Reading a minibinder interface with a ryegrass ubiquitin-like protein

The target, a ubiquitin-like domain-containing protein from Lolium multiflorum: MSDRQRVKEEADDGLITIKVQDTDRFRVSYTMRKTDRLQALIDFYYARKPSVTRGSGRFLVDGARMQGWKTPADFNMEDGDEVDVFTDLVGGGGSTTACSMPEQPE

The starting design, an 88-residue minibinder: MREALEYLLRKIRAEDEYVQRAMKLYLDKEGNLVVELYDQPFPKLKIGGVVNPIRSNSVEEFEKVVNFMIESIKRDLRKYERRLRRAQ

The two are predicted to dock like this:
């Protein structure tokens, strides 16, 4: 057990851990200062999920669109708060052949 | 597509009024399923201020997105209500 852990609890300088989740059930956590720009969190998400085209995700906090130039403090975020990402849908698209199963149109 | 839309609309109608007001589901002219999500729970709504629509021609993928949105709205509502009481 390190001395820094006890001092850190008393001298926390605005660090929060944000939980990021998307429609594919992918989840990551990111720790940042409340005064740092949220672009860092956005970049982290894309680095961890390279299958998603950079810039194609919509990041929401409390249902509001999140901009990278803003900070967690701008959205009154607290430790453990969550950000939702809506990415482009996969699987669909293009011309489809009629299917005999009405529940899954193509 | 219309059957999936009707099922999801019934599911949303069974939810809290905030969930119902936050989402609009429809079929577009091309037959794609579309969901529009509004700011919540006390949105800074502008006239026509919706988050960009999400479209899909896949019933399975669309249902996943809608279900995710419902759960996210409910979580955000509970969080907002807790914070409102604390900030009074």

The site combines strand and loop residues of the target. Phe86 and Leu89 offer a hydrophobic surface, with Arg58 and the Gln21 to Arg25 stretch nearby, while Asp62, Glu78, Asp81, Glu82 and Asp84 form an acidic patch. The starting binder meets them mainly with its third strand and third helix. All the structures and outcomes here come from a model's predictions, and none from experiment. Each step mutates the current lead, the best design so far, and is compared with it.

Step 1. Problem: Binder Glu60, in the third helix, has no lasting contact with the target. What does removing its charge with p.Glu60Gln do?

Solution: Predicted binding is essentially unchanged, and the starting design remains the lead. Gln60 finds no steady partner either, so this position probably contributes little. A salt bridge appears between binder Lys64 and target Asp24, without evident benefit.

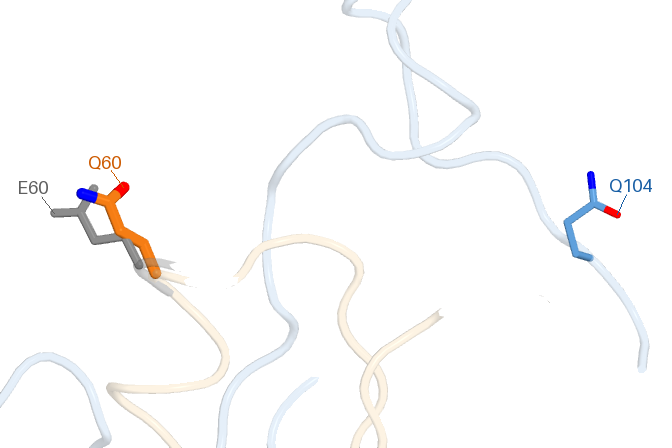
The p.Glu60Gln site with target Gln104; close-ups show the old side chain in gray, the new one in orange and target residues in blue. The close-ups each come from a single predicted structure, whose polar contacts are dashed; the text follows the consensus of the predictions, so the two can differ.

Step 2. Problem: Binder Ile54, in the third strand, rests against target Phe86 and Leu89. How does p.Ile54Met, longer and unbranched, compare?

Solution: The model finds it about as likely to bind, so Ile54 stays. Met54 makes no steady contact, and in a shifted pose binder Pro53 loses its backbone hydrogen bond to target Arg58. Binder Val50 now reaches Phe86, which may compensate.

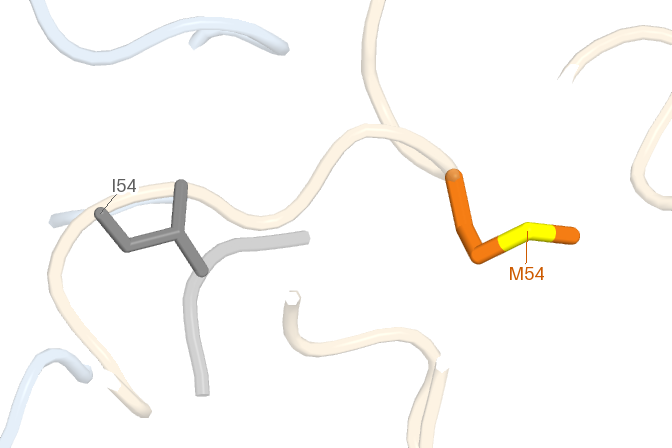
The p.Ile54Met site, with the old binder laid onto the new pose and no target residue near enough to draw.

Step 3. Problem: Binder Lys79, in the third helix, lies against target Asp62 and forms salt bridges with it and Asp81. What follows from p.Lys79Arg, which keeps the charge?

Solution: It is predicted to bind worse and is dropped. The model cannot place this binder reliably, so there are no new contacts to interpret. Arginine's broad, flat tip may fit between these carboxylates less well than lysine's compact amine.

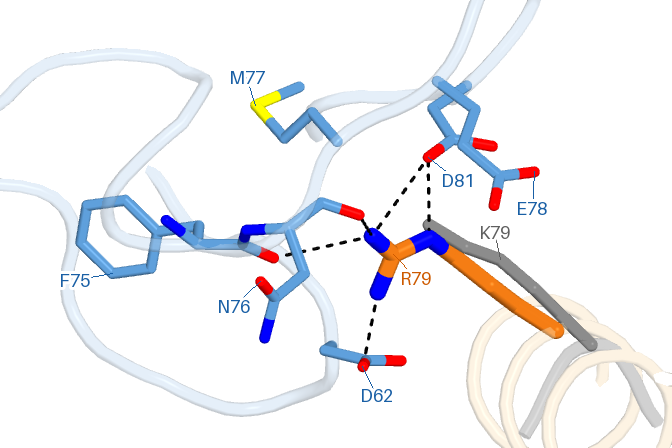
The p.Lys79Arg site with target Asp62, Glu78, Asp81 and their neighbours.

Step 4. Problem: Binder Asn52 contacts target Arg58 and hydrogen-bonds to it through the backbone, Arg55 grazes target Leu89, and Lys79 pairs with the aspartates. What about p.Asn52Trp + p.Arg55Thr + p.Lys79Tyr?

Solution: The combination is expected to reduce affinity sharply and is discarded. No trustworthy pose emerges. Losing the charge at 79 is a plausible cause, but the bulky tryptophan or the threonine could share the blame.

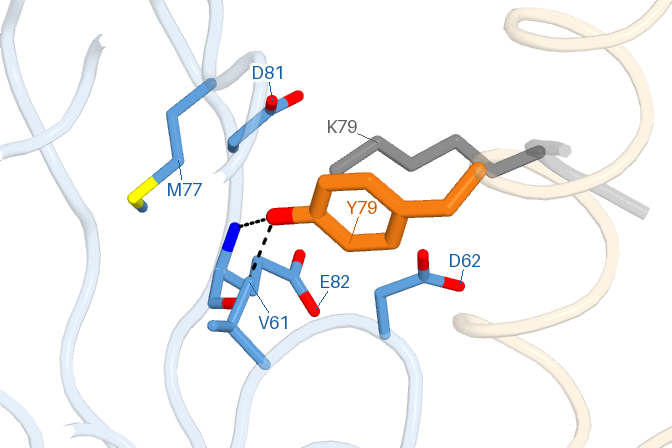
The p.Lys79Tyr site with target Asp62, Asp81, Glu82 and their neighbours.

Step 5. Problem: Binder Arg55, in the third strand, only brushes target Leu89. What does an aromatic ring do here, in p.Arg55Phe?

Solution: No real change in binding is predicted, and Arg55 stays. Phe55 merely skims target Val90. The pose moves, costing binder Pro53 its bond to target Arg58 and binder Ile54 its contact with target Phe86. The ring apparently finds no pocket to fill.

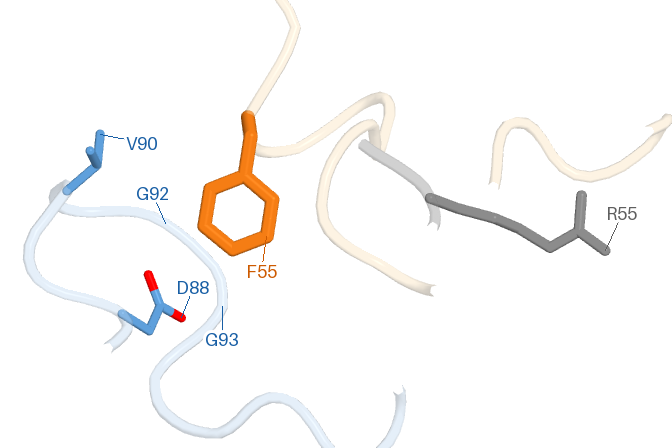
The p.Arg55Phe site with target Asp88, Val90, Gly92 and Gly93, the old binder laid onto the new pose.

Step 6. Problem: Binder Asn52 touches target Arg58, and binder Arg75 forms salt bridges with target Glu82 and Asp84. Binder Asp76 hydrogen-bonds to the target's Gly63 backbone, close to Asp62 and Asp84. How does p.Asn52Glu + p.Arg75Tyr + p.Asp76Glu fare?

Solution: By the model it is far less likely to bind, and it is set aside. Its placement is too uncertain to read. Removing a positive charge while keeping a negative one probably suits the acidic patch poorly, though no single mutation is isolated.

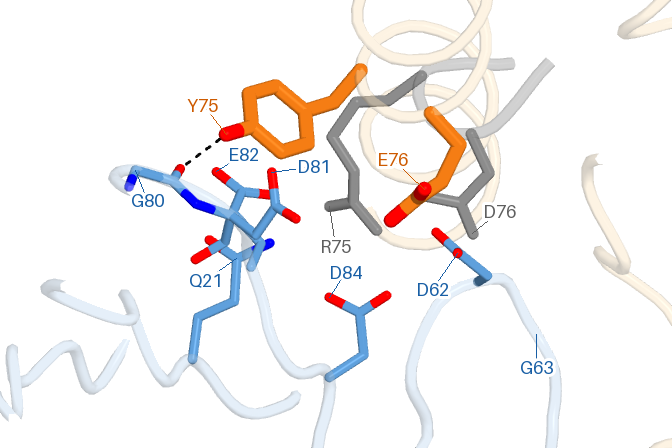
The p.Arg75Tyr and p.Asp76Glu sites with target Asp62, Gly63, Glu82, Asp84 and their neighbours.

Step 7. Problem: Binder Asp76, in the third helix, has that bond to target Gly63 and sits against Asp62, near Asp84. What happens with its amide counterpart, p.Asp76Asn?

Solution: This mutation is predicted to strengthen binding and becomes the current lead. Asn76 still rests on target Asp62 but loses the hydrogen bond, and the pose adjusts so that binder Gln40 meets Gly63. Asparagine keeps aspartate's size without its charge, so relief of repulsion is the likely gain, apparently worth more than the lost bond.

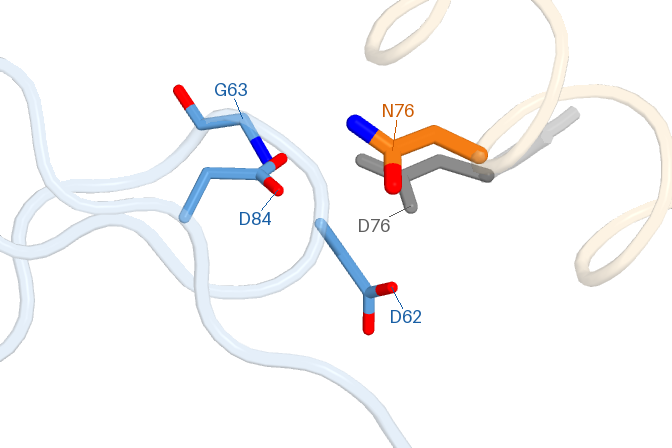
The p.Asp76Asn site with target Asp62, Gly63 and Asp84.

Step 8. Problem: Binder Met69, in the third helix, leans on target Phe86. What is the effect of introducing a charge with p.Met69Arg?

Solution: Expected affinity holds level, and Met69 is kept. Arg69 also lies against Phe86, perhaps because its long hydrocarbon stem can stand in for methionine. Elsewhere contacts are traded: binder Val51 moves from target Leu60 to Arg58, and binder Gln40 exchanges packing on target Gly63 for a backbone hydrogen bond.

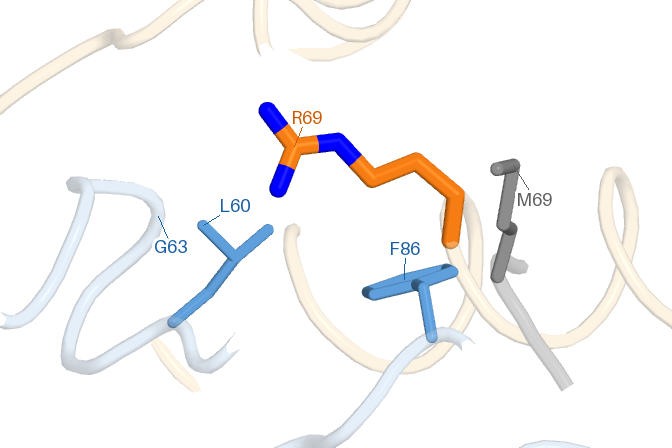
The p.Met69Arg site with target Leu60, Gly63 and Phe86.

Step 9. Problem: In the third strand, binder Pro53 has a backbone hydrogen bond to target Arg58. What does p.Pro53Thr bring?

Solution: The design is predicted to bind better, and Thr53 joins Asn76 in the lead. Thr53 itself hardly touches Arg58. Instead, binder Val51 gains a backbone hydrogen bond to target Arg65, and binder Glu61 and Val65 reach target Val90 and Phe86, while contacts with target Leu60 and Arg25 lapse. Proline lacks a backbone NH and disrupts strands, whereas threonine favors them, so the benefit may come from a more regular strand.

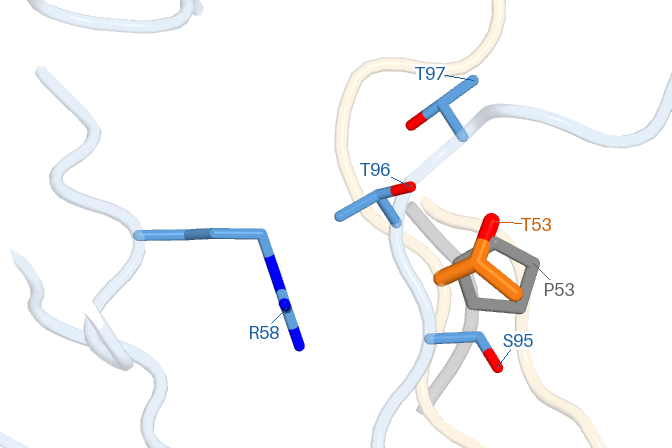
The p.Pro53Thr site with target Arg58, Ser95, Thr96 and Thr97.

Step 10. Problem: In the current lead, binder Asn52 hydrogen-bonds to target Arg58 and touches Phe86. How does the larger side chain of p.Asn52Tyr perform?

Solution: The predicted binding is much the same, so Asn52 stays. Tyr52 lies against Arg58 and Phe86 and hydrogen-bonds to the target's Thr87 backbone. However, the pose shifts and the contacts gained in step 9 disappear, so gains and losses may cancel.

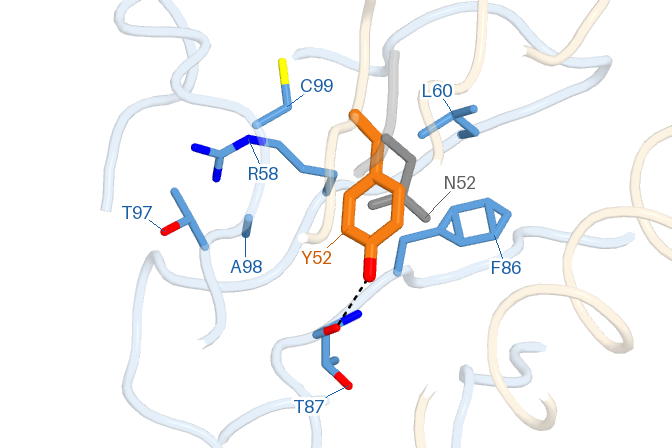
The p.Asn52Tyr site with target Arg58, Leu60, Phe86, Thr87 and their neighbours.

Step 11. Problem: Binder Asp39, in a loop, grazes target Gly63 and Ala64. Binder Asn52 meets target Arg58 and Phe86, and binder Asn67, in the third helix, has no steady partner. What comes of p.Asp39Gly + p.Asn52Tyr + p.Asn67Asp?

Solution: It is neither more nor less likely to bind, by the model, and the lead stands. Tyr52 repeats its contacts, while Gly39 and Asp67 only skim target Gly63 and Arg25, respectively. Binder Gln40 gains a backbone bond to Gly63, but binder Glu61 and Val65 again lose target Val90 and Phe86. Together, the extra mutations seem to add little to the tyrosine.

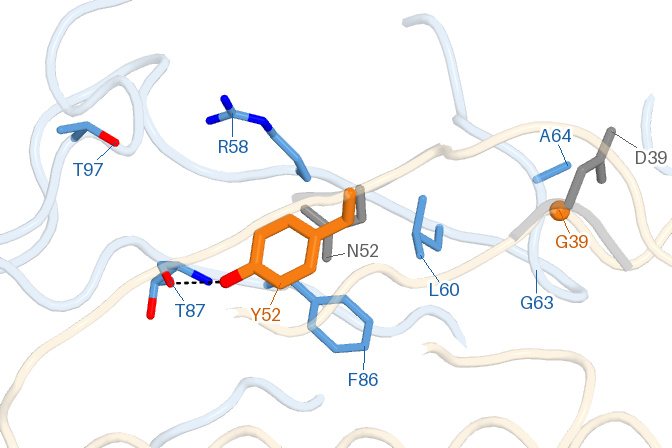
The p.Asn52Tyr and p.Asp39Gly sites with target Arg58, Gly63, Ala64, Phe86, Thr87 and their neighbours.

Step 12. Problem: Binder Phe62, in the third helix, lightly touches target Leu89, and binder Asn52 and Asn67 are as before. How does p.Asn52Tyr + p.Phe62Ile + p.Asn67Asp compare?

Solution: This set is expected to enhance affinity, and all three mutations pass into the lead. Tyr52 again engages target Arg58, Phe86 and Thr87, while Ile62 and Asp67 just brush target Leu89 and Arg25. In the shifted pose, binder Gln40, Val51 and Phe68 gain contacts with target Gly63, Leu60 and Arg25, as those gained in step 9 lapse. Comparison with step 11 points toward Ile62, perhaps through packing within the binder, but it is never tested alone and its contacts do not explain the result.

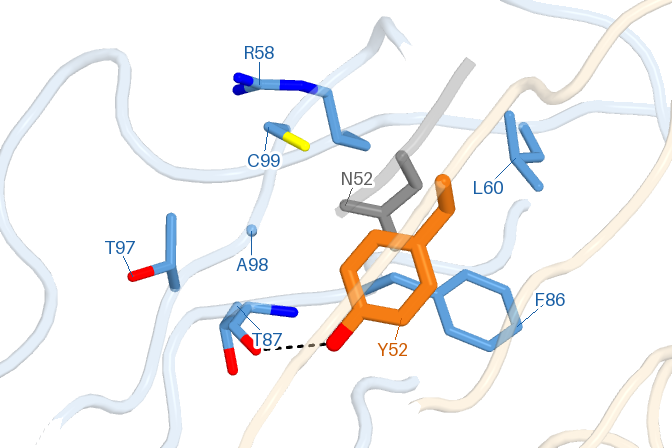
The p.Asn52Tyr site with target Arg58, Leu60, Phe86, Thr87 and Thr97 to Cys99.

Step 13. Problem: Binder Val66, in the third helix, makes no regular contact with the target. What does the extra carbon of p.Val66Ile do?

Solution: The model predicts no appreciable difference in binding, and Val66 is retained. The pose moves, but Ile66 also stays clear of the target, which probably explains the indifference.

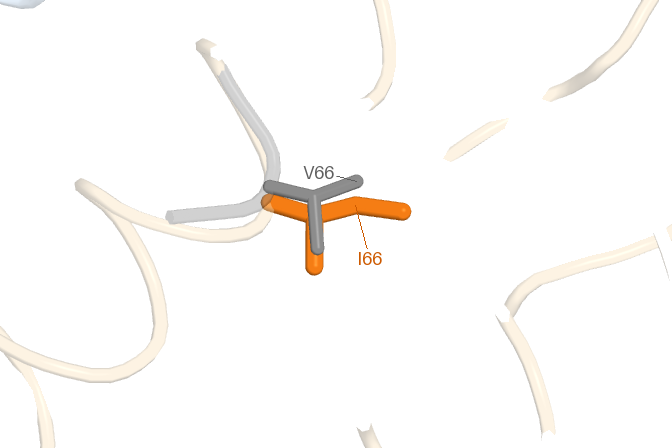
The p.Val66Ile site, with no target residue near enough to draw.

Step 14. Problem: Binder Lys79 still rests on target Asp62 and pairs with both it and Asp81. How does p.Lys79Arg behave in this altered background?

Solution: Again it is predicted to weaken binding and is rejected. Arg79 keeps both salt bridges but leans on Asp81. Binder Arg83 leaves target Glu78 for Asp62, and binder Arg75 stops packing against target Glu82. The larger side chain seems to disturb its neighbours' pairings, so charge alone appears insufficient.

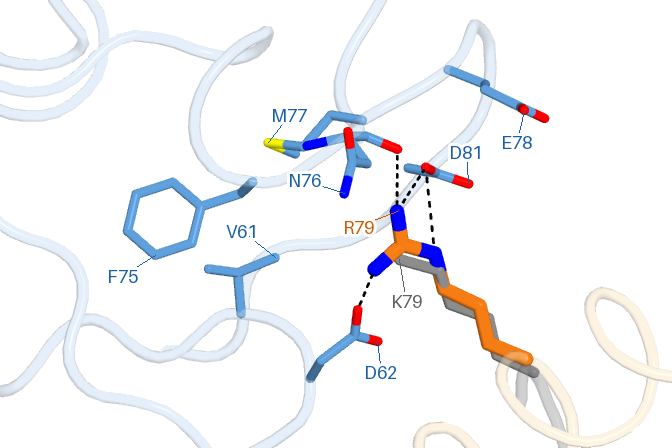
The p.Lys79Arg site with target Asp62, Glu78, Asp81 and surrounding residues.

Step 15. Problem: Binder Lys79 bridges the same target aspartates, Asp62 and Asp81. What about a neutral, polar replacement, p.Lys79Gln?

Solution: It is predicted to bind far worse, and Lys79 stays. Gln79 hydrogen-bonds to target Asp62 and the Glu82 backbone and touches Asp81, but cannot form salt bridges. Binder Arg75 and Arg83 rearrange as in step 14, and a new bridge from binder Arg82 to Asp81 brings no rescue. Taken together, these steps suggest that both lysine's charge and its shape matter.

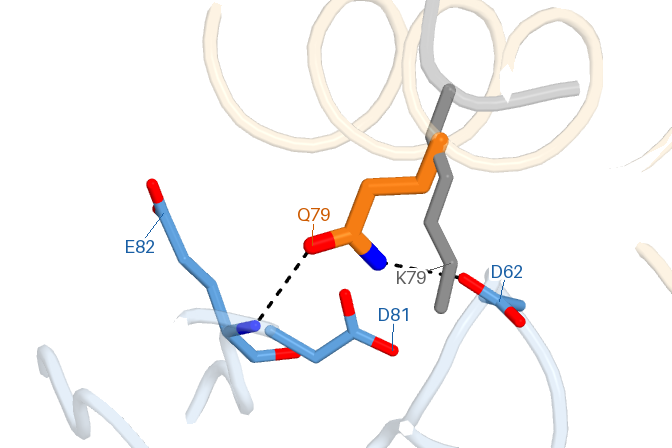
The p.Lys79Gln site with target Asp62, Asp81 and Glu82.

Step 16. Problem: Binder Gln40 bonds backbone to backbone with target Gly63, and binder Tyr52 engages target Arg58, Phe86 and Thr87. Binder Phe68 spans target Gln21, Asp22, Thr23, Arg25, Asp84 and Phe86. What results from p.Gln40Phe + p.Tyr52Asp + p.Phe68Leu?

Solution: A large reduction in affinity is expected, so the lead is unchanged. Phe40 loses the Gly63 bond, Asp52 gains a salt bridge to Arg58 but gives up Phe86 and Thr87, and Leu68 no longer reaches Arg25. The lost aromatic packing and hydrogen bonds probably outweigh the new charge pair, though the mutations cannot be judged separately.

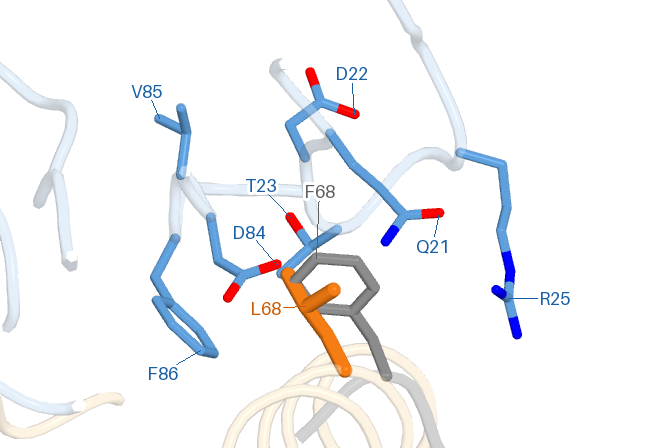
The p.Phe68Leu site with target Gln21, Asp22, Thr23, Arg25, Asp84, Val85 and Phe86.

The best design overall comes from step 12 and carries p.Asn52Tyr + p.Pro53Thr + p.Phe62Ile + p.Asn67Asp + p.Asp76Asn. It is predicted to bind far better than the start, with a confidently modelled interface.

Its sequence: MREALEYLLRKIRAEDEYVQRAMKLYLDKEGNLVVELYDQPFPKLKIGGVVYTIRSNSVEEIEKVVDFMIESIKRNLRKYERRLRRAQ

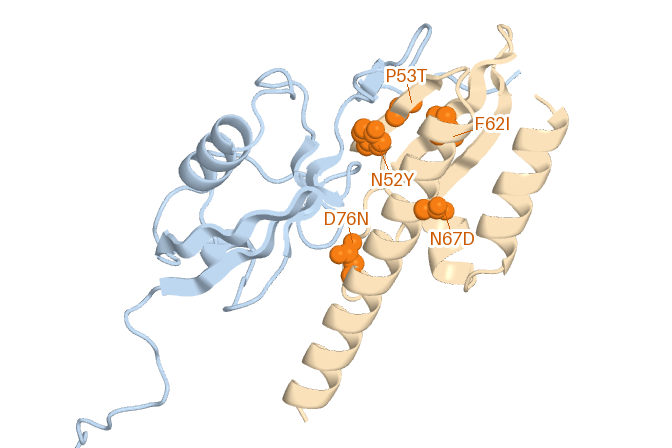
The final complex, with the target in pale blue, the binder in pale orange and the side chains that differ from the start as orange spheres.

What does this target want from a binder? Against its acidic patch, the predictions favor positive side chains along the binder's third helix: Arg75 facing target Glu82 and Asp84, Arg83 and Arg86 facing Glu78, and specifically lysine at 79, between Asp62 and Asp81. Binder position 76 is better neutral than acidic.

Around target Phe86 and Leu89, the favored design supplies hydrophobic and aromatic packing from binder Leu37, Tyr52, Ile54, Val65, Phe68 and Met69, with some latitude at 54 and 69. Threonine is preferred to proline at 53, and in the final model binder Thr53 and Arg55 pair backbone to backbone with target Cys99 and Thr97. Tyr52, Ile62 and Asp67 are supported only as a set.

The predictions argue against replacing binder Lys79, even with arginine, against negative charge facing the acidic patch, and against giving up Gln40, Tyr52 and Phe68 together. The substitutions at binder positions 55, 60 and 66, whose side chains do little at the interface, bring no predicted gain.